Designing an antibody Fv against a bacterial PIN domain-containing protein

An arginine stood out at this site on a bacterial PIN domain-containing protein, projecting from a helix beside a glutamate and two leucines, where both antibody chains reached it. All structures were computed, and each verdict on whether binding rose, fell or held steady came from calculation rather than measurement.

Target: MFISKRFMKRKVYIETSVISYVTARPSKTILGAAHQQLTLAWWETRSQYDLVVSELVLRECGAGNPDAAKKRLTVLHDVPLILITEQALKIANSLIEKGIVLAKAAEDALHIAIATVHGVDYLLT

Starting Fv: VH: EVKLQESGGGLVQPGGSLKLSCATSGFTVSDYWMYWVRQTPEKRLEWVAYIRRLVDTTYYPDTVKGRFTISRDNAKNTLYLQMSRLKSEDTAMYYCARDWRGGAMGYWGQGTTVTVSS VL: DIVLTQSPSSLSASLGDTITITCHASQNIIFFFSWYQQKPGNIPKLLIYKADKLATGVPSRFSGSGSGTGFTLTISSLQPEDIATYYCQQNTLPPSTFGGGTKLEIK

Modelled complex:
Amino acid sequence: MFISKRFMKRKVYIETSVISYVTARPSKTILGAAHQQLTLAWWETRSQYDLVVSELVLRECGAGNPDAAKKRLTVLHDVPLILITEQALKIANSLIEKGIVLAKAAEDALHIAIATVHGVDYLLT
Amino acid sequence: EVKLQESGGGLVQPGGSLKLSCATSGFTVSDYWMYWVRQTPEKRLEWVAYIRRLVDTTYYPDTVKGRFTISRDNAKNTLYLQMSRLKSEDTAMYYCARDWRGGAMGYWGQGTTVTVSS
Amino acid sequence: DIVLTQSPSSLSASLGDTITITCHASQNIIFFFSWYQQKPGNIPKLLIYKADKLATGVPSRFSGSGSGTGFTLTISSLQPEDIATYYCQQNTLPPSTFGGGTKLEIK
Repeated sequence: MFISKRFMKRKVYIETSVISYVTARPSKTILGAAHQQLTLAWWETRSQYDLVVSELVLRECGAGNPDAAKKRLTVLHDVPLILITEQALKIANSLIEKGIVLAKAAEDALHIAIATVHGVDYLLT
Repeated sequence: EVKLQESGGGLVQPGGSLKLSCATSGFTVSDYWMYWVRQTPEKRLEWVAYIRRLVDTTYYPDTVKGRFTISRDNAKNTLYLQMSRLKSEDTAMYYCARDWRGGAMGYWGQGTTVTVSS
Repeated sequence: DIVLTQSPSSLSASLGDTITITCHASQNIIFFFSWYQQKPGNIPKLLIYKADKLATGVPSRFSGSGSGTGFTLTISSLQPEDIATYYCQQNTLPPSTFGGGTKLEIK
């Protein structure tokens, strides 16, 4: 009699802010430094999870100062990419229309929708 | 300084093949969305392929799917477009482009002309 | 595929005028909407990204607005160097698509 237990690692969607904290110089503010240290502490445990990012995260990480962008993109080199789908776009628009997410936070609505459609376990921000 | 330079265009018969190159400098080609965009004789812009190294995702519109292949050589920092089974409607100026600020094509090459006629 | 419909297809205006070009999307667009300028004989140049943000080096007489399915490019104080064809583009939902273009001429 075969008994097989298969245990999939938890899937974590990484948002741009996490990568920014991981690659940035130490923050000059007390709150910023605390958030950065918590993020770095979690980052050291990342092998316990299946990490994913979306096209939106990669586009955001590639923006701004070229040297800083290169550091962020290097960290994501082997992280699997998930695509923006029509379903994700519809969910994001619904979140904004229903007032659950403010229109000026349309990026957040899209991140949430992409993570939802892909069926991730956690969204880390 | 970001630079892109296309080459490899020319006159080709219907059903023929052609490989376009885009030499890049000032950035690592695998770090960005890279695009091939064509401009038809009627001046319409049409996206025809994209690629990104992190997932090696390639994507094509139905008009060229199965006939065109985007690829890159990271050692040469060069992007390619392999075109096969060319049709007269593939006649266009072909540009390579790099992403800028998340989804905008902010850097374009000078283009290379492909003419498909008998 | 998201279809972008530009209006008008061509436009003739006088120096100093304010003009608008519209782009209608077949589905709501979030975030990655851009406008490009192509002067005669030149390659396309990015003007506006994220619907309403000026690209580096673009004069402030250019502005973008809109969300959802309706987007507008406005050019105020029209200058001779603004003679060009203007294209809208979405890059939120693959495949990326362009509008048909609007050719601007100066009377």

Numbering is sequential along each chain. H: and L: mark heavy- and light-chain residues, and unprefixed residues belong to the target. The arginine was R59, flanked by E55, L56 and L58. Each design was compared with the parent, the best design up to that point.

Design 1. In H:G102S/L:L93Y, the glycine in CDR-H3 had made no lasting target contact, while the leucine in CDR-L3 had packed against T85 and E86. Predicted binding was greatly reduced, and the starting Fv remained the parent. No reliable pose emerged. Tyrosine may have been too bulky for the leucine's place, but the two replacements could not be judged separately.

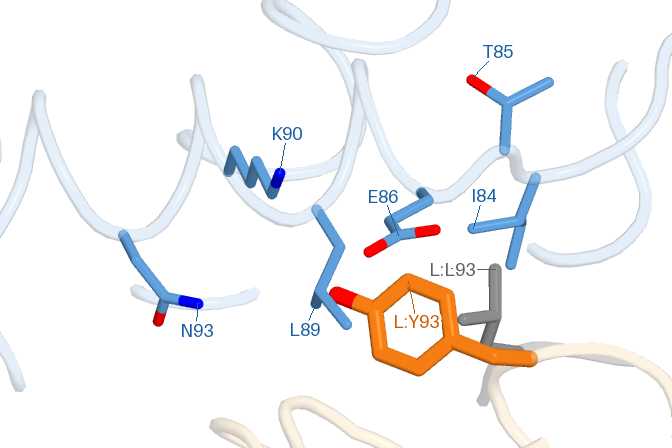
L:L93Y is laid onto the parent's pose near T85, E86 and L89, with the old side chain gray, the new one orange and target residues blue. In every panel, a dashed line is a polar contact in that particular model; the text counts only contacts that most of the models share.

Design 2. L:P94Y replaced a CDR-L3 proline that had only grazed E55 and I84. The predicted effect was negative, and the proline was kept. The complex could not be modelled with confidence, perhaps because this part of the loop had no room for a large aromatic ring.

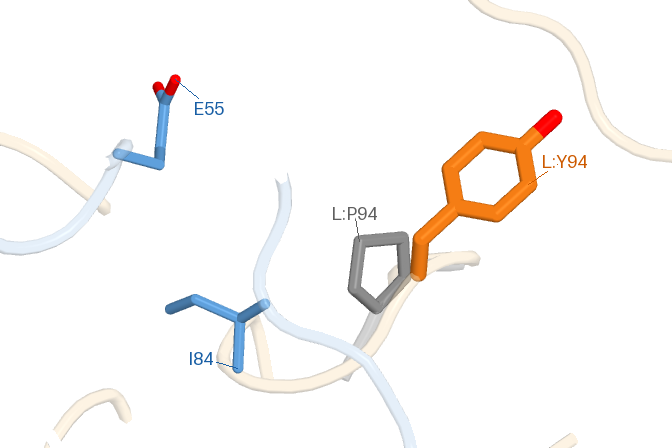
L:P94Y is shown with E55 and I84.

Design 3. L:F32K/L:L93W changed a CDR-L1 phenylalanine that had lain against L56 and R59, along with the leucine beside T85 and E86. The pair was predicted to be very harmful and was dropped. Again there was no dependable pose. Lysine would have exchanged a packing ring for a positive charge near R59, and tryptophan may have crowded its neighbours; either could have been responsible.

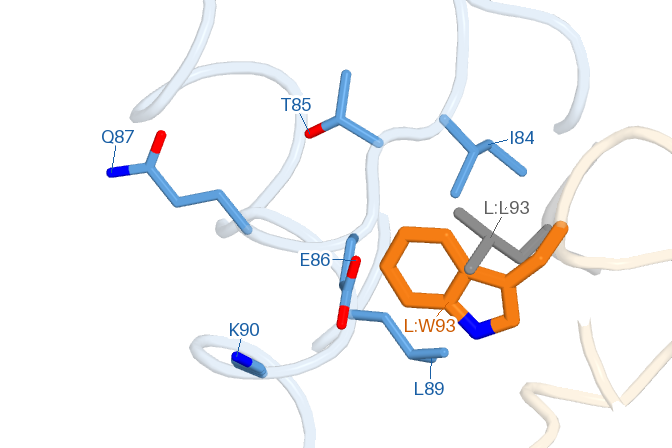
L:L93W is laid onto the parent's pose near I84, T85, E86 and L89.

Design 4. H:R52W replaced a CDR-H2 arginine that had packed against L58. Predicted binding was essentially unchanged, so the parent stood. The tryptophan covered L58 and also reached L73, while H:L54 lost its contact with H77. The arginine's charge thus seemed dispensable, and the gain and loss in packing may have cancelled.

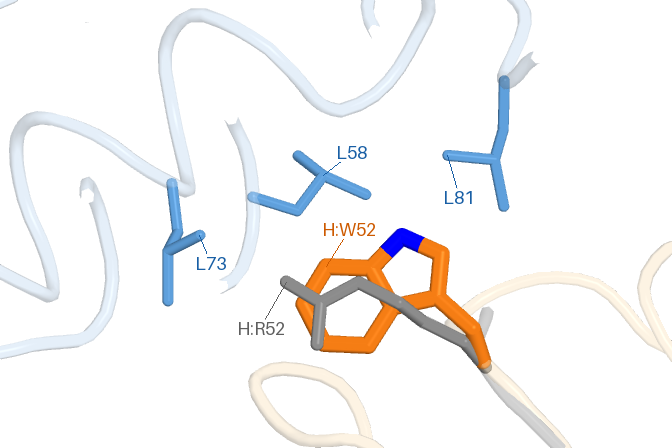
H:R52W is shown with L58, L73 and L81.

Design 5. H:R52I/L:T92S altered the same arginine on L58 and a CDR-L3 threonine that had brushed I84, L89 and L110. Predicted binding was sharply reduced, and neither replacement was retained. No trustworthy pose was found. The short, branched isoleucine may have failed to cover L58 as arginine and tryptophan had, though losing the threonine's methyl group could also have mattered.

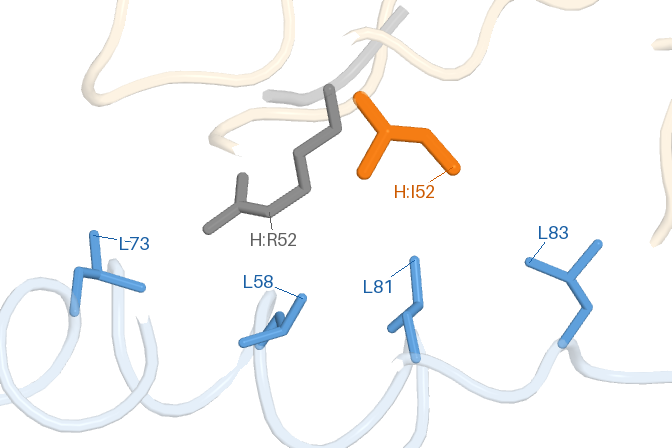
H:R52I is shown with L58, L73, L81 and L83.

Design 6. L:I30L moved a side-chain branch in CDR-L1, where isoleucine had packed against L89, A92, N93, A106 and L110. Predicted binding was improved, and this design became the parent. Leucine confined its packing to L89 and L110, while L:N28 gained a backbone hydrogen bond to N93 and H:R53 settled against H77. Its shape probably let the loop sit better on this nonpolar patch, even though it touched less of it.

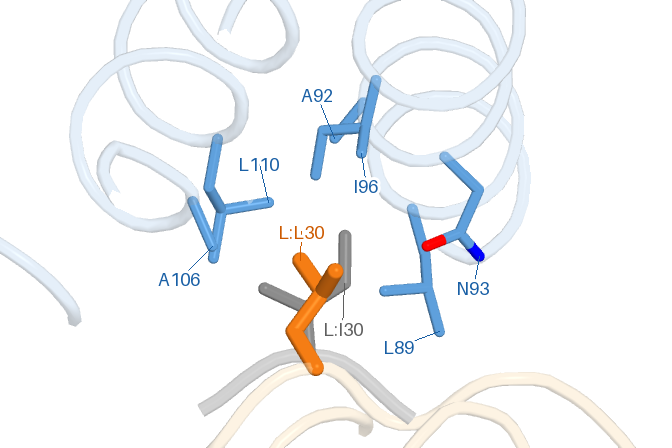
L:I30L is shown with L89, A92, N93, A106 and L110.

Design 7. H:W33F/H:Y50K/H:R53Q spanned CDR-H1 and CDR-H2. In the parent, the tryptophan had packed against E55, the tyrosine had scarcely reached it, and the arginine had rested on H77 and hydrogen-bonded to the backbone of L76 and H77. The predicted effect was positive, and all three were carried forward. H:F33 packed against E55, L58 and R59, and H:K50 formed a salt bridge with E55 despite the like charge of nearby R59. H:Q53 hydrogen-bonded to the L58 backbone and lay against L73. Elsewhere, H:D31 paired with K70 and H:L54 met L73, while contacts with L83 and I84 lapsed. Better shape and charge matching probably helped, but no single replacement could be credited.

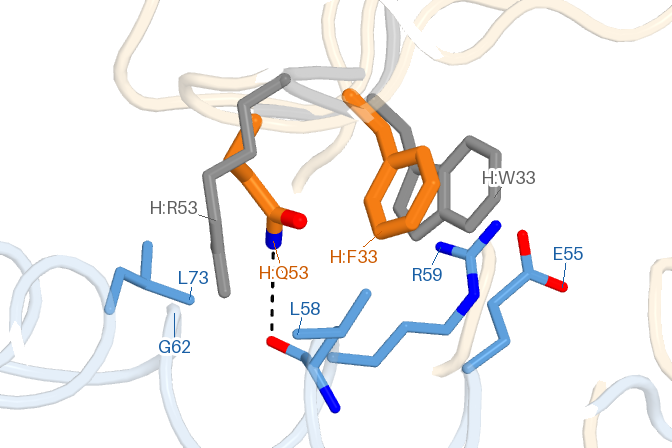
H:R53Q and H:W33F are shown near E55, L58, R59 and L73, with the old binder laid onto the new pose.

Design 8. H:F33Y/H:K50Y/H:L54A replaced the ring on E55, L58 and R59, the lysine paired with E55, and the leucine on L73. Together they were predicted to be harmful, and the parent was kept. H:Y33 packed only against E55, H:Y50 offered a hydrogen bond in place of the salt bridge, and H:A54 made no steady contact. H:Q53 also lost its bond to L58. These losses likely outweighed new packing between L:T92 and L89.

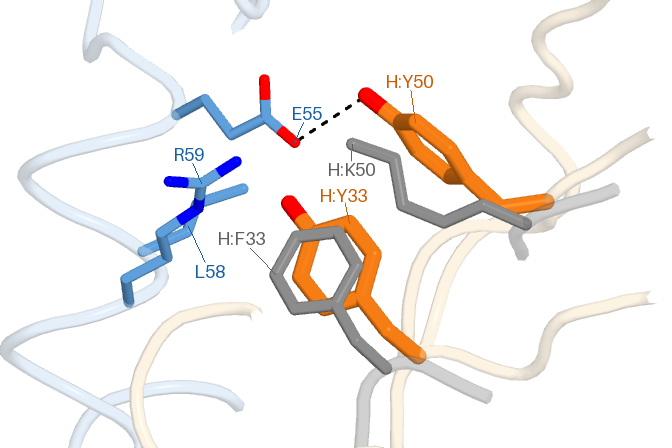
H:F33Y and H:K50Y are shown with E55, L58 and R59.

Design 9. H:Y59F/H:G102D changed a CDR-H2 tyrosine that had lightly touched E55, L81 and L83, and the CDR-H3 glycine that had no steady partner. Predicted binding was greatly improved, making this the new parent. H:F59 packed against L81 and L:L93 regained I84, but H:D102 made no lasting target contact. Removing a hydroxyl may have suited the leucine-rich surface, and aspartate may have acted indirectly. The contacts did not fully explain so large a gain or show which replacement produced it.

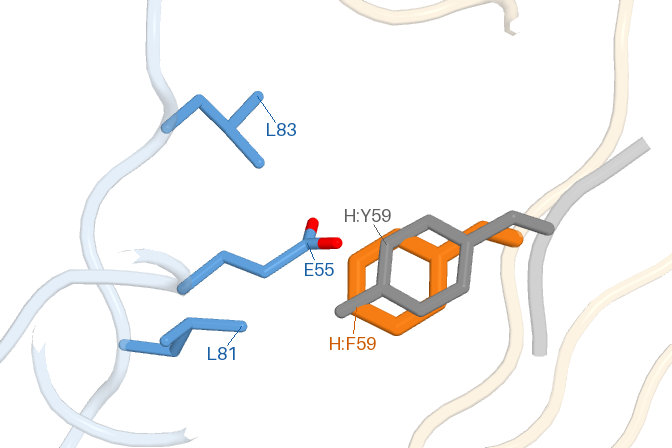
H:Y59F is shown with E55, L81 and L83.

Design 10. H:L54E put a negative charge in place of the CDR-H2 leucine that had packed against L73. Predicted binding was reduced, and the leucine stayed. Glutamate still touched L73 and formed a salt bridge with K70, but R59 lost its packing with H:F33, its hydrogen bond with H:Y35 and its salt bridge with H:D99. Although L:N91 gained hydrogen bonds to R59, the new charge pair apparently came at the expense of more valuable central contacts.

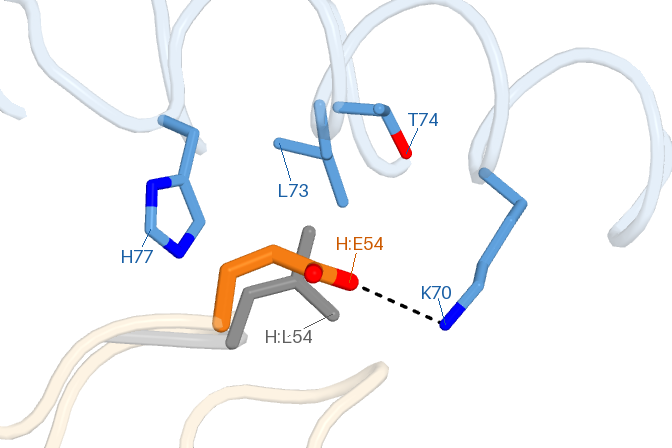
H:L54E is shown with K70, L73, T74 and H77.

Design 11. H:K50R/H:L54V made conservative changes to the lysine paired with E55 and the leucine on L73. The predicted effect was negative, so both were discarded. Arginine kept the salt bridge, still close to R59, and valine touched L73 and H77. However, H:F33 lost E55 and H:F59 lost L81, suggesting that one or both new shapes disturbed the neighbouring rings.

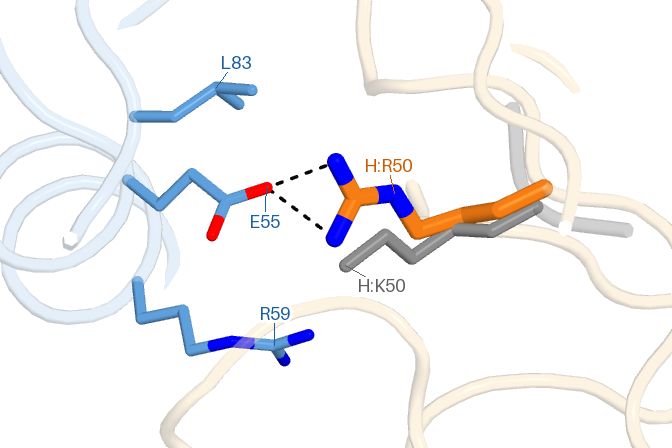
H:K50R is shown with E55, R59 and L83.

Design 12. H:Y32R/H:F33L/L:L30M replaced a CDR-H1 tyrosine that had skimmed P66, the ring on E55, L58 and R59, and the leucine on L89 and L110. The combination was predicted to be harmful and went no further. Methionine extended its packing to A92 and A106, but neither H:R32 nor H:L33 held a target contact. Despite new contacts elsewhere, H:Y35 and H:D99 released R59, and H:Q53 released L58. Losing the ring was a plausible cause, though it was not tested alone.

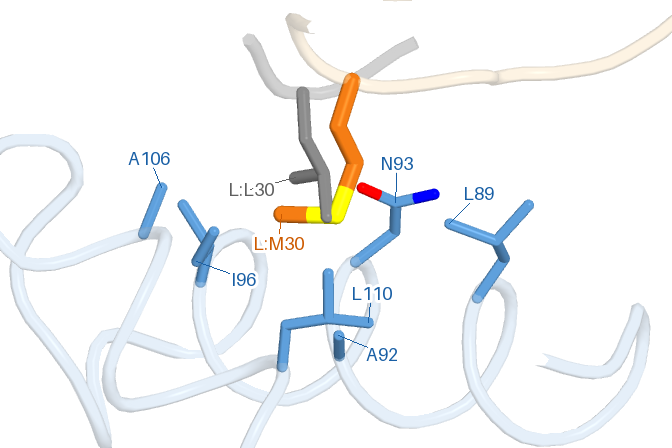
L:L30M is shown with L89, A92, A106 and L110.

Design 13. L:P94D returned to the proline that had grazed E55 and I84. It was predicted to be harmless but offered no clear gain, and the parent was retained. Aspartate sat near the like charge of E55 without evident cost. The earlier result with tyrosine therefore more likely reflected bulk than a need for proline.

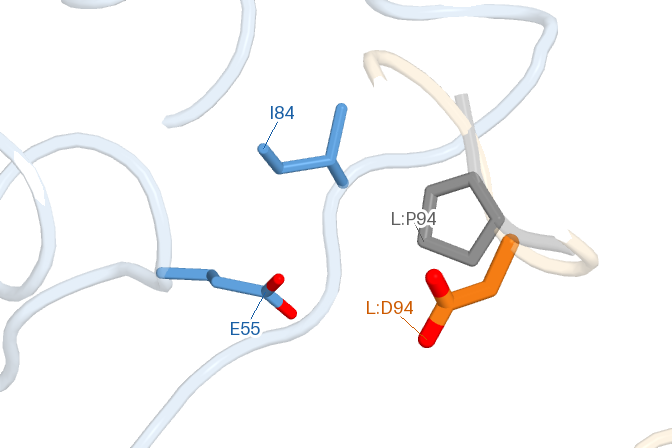
L:P94D is shown with E55 and I84.

Design 14. H:F33I/L:N28I/L:K50R changed the ring on E55, L58 and R59, a CDR-L1 asparagine that had packed against and hydrogen-bonded to N93, and a CDR-L2 lysine paired with E107. Predicted binding was strongly reduced, and the parent stood. L:R50 preserved the salt bridge, but L:I28 only packed against N93, and H:I33 hardly reached E55. The links from H:Y35 to R59, H:Q53 to L58 and H:F59 to L81 also disappeared. Loss of the ring and of the asparagine's hydrogen bond may both have contributed.

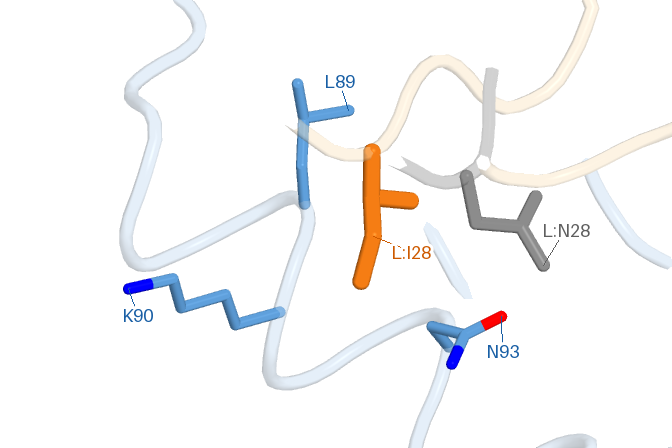
L:N28I is shown with L89, K90 and N93.

The best overall was design 9, which carried H:W33F/H:Y50K/H:R53Q/H:Y59F/H:G102D/L:I30L. Its interface was modelled with confidence, and its predicted binding was greatly improved over the start.

Final Fv: VH: EVKLQESGGGLVQPGGSLKLSCATSGFTVSDYFMYWVRQTPEKRLEWVAKIRQLVDTTFYPDTVKGRFTISRDNAKNTLYLQMSRLKSEDTAMYYCARDWRDGAMGYWGQGTTVTVSS VL: DIVLTQSPSSLSASLGDTITITCHASQNILFFFSWYQQKPGNIPKLLIYKADKLATGVPSRFSGSGSGTGFTLTISSLQPEDIATYYCQQNTLPPSTFGGGTKLEIK

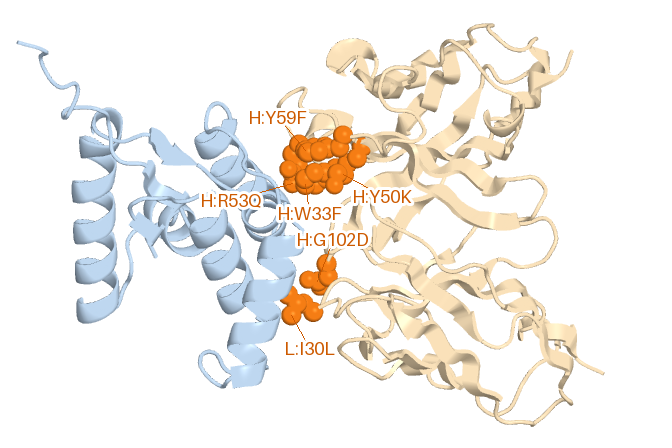
The final complex is shown with the target pale blue, the binder pale orange and side chains that differ from the start as orange spheres.

The predictions favored a binder that surrounded R59 with aromatic rings at H:F33 and L:F32, a hydrogen-bonding hydroxyl at H:Y35 and a negative charge at H:D99. Around that centre, they favored complementary charges, with H:K50 facing E55, H:D31 facing K70 and L:K50 facing E107. The target's leucines were best matched by nonpolar packing: L:L30 on L89 and L110, L:F31 on L56 and L110, H:L54 on L73, H:F59 on L81, and a long or broad side chain such as H:R52 on L58. L:L93 covered the loop at I84 and T85, while the amides of H:Q53, L:Q27 and L:N28 bonded to the L58 backbone, E86 and N93. Many of these preferences came from grouped replacements or from residues never varied.

The predictions argued against large aromatics at L:93 and L:94, replacing H:F33 with an aliphatic residue, and shortening or charging H:L54, although of these only L:P94Y and H:L54E were tested alone. Above all, they did not favor gaining a contact at the edge while loosening the heavy chain's hold on R59.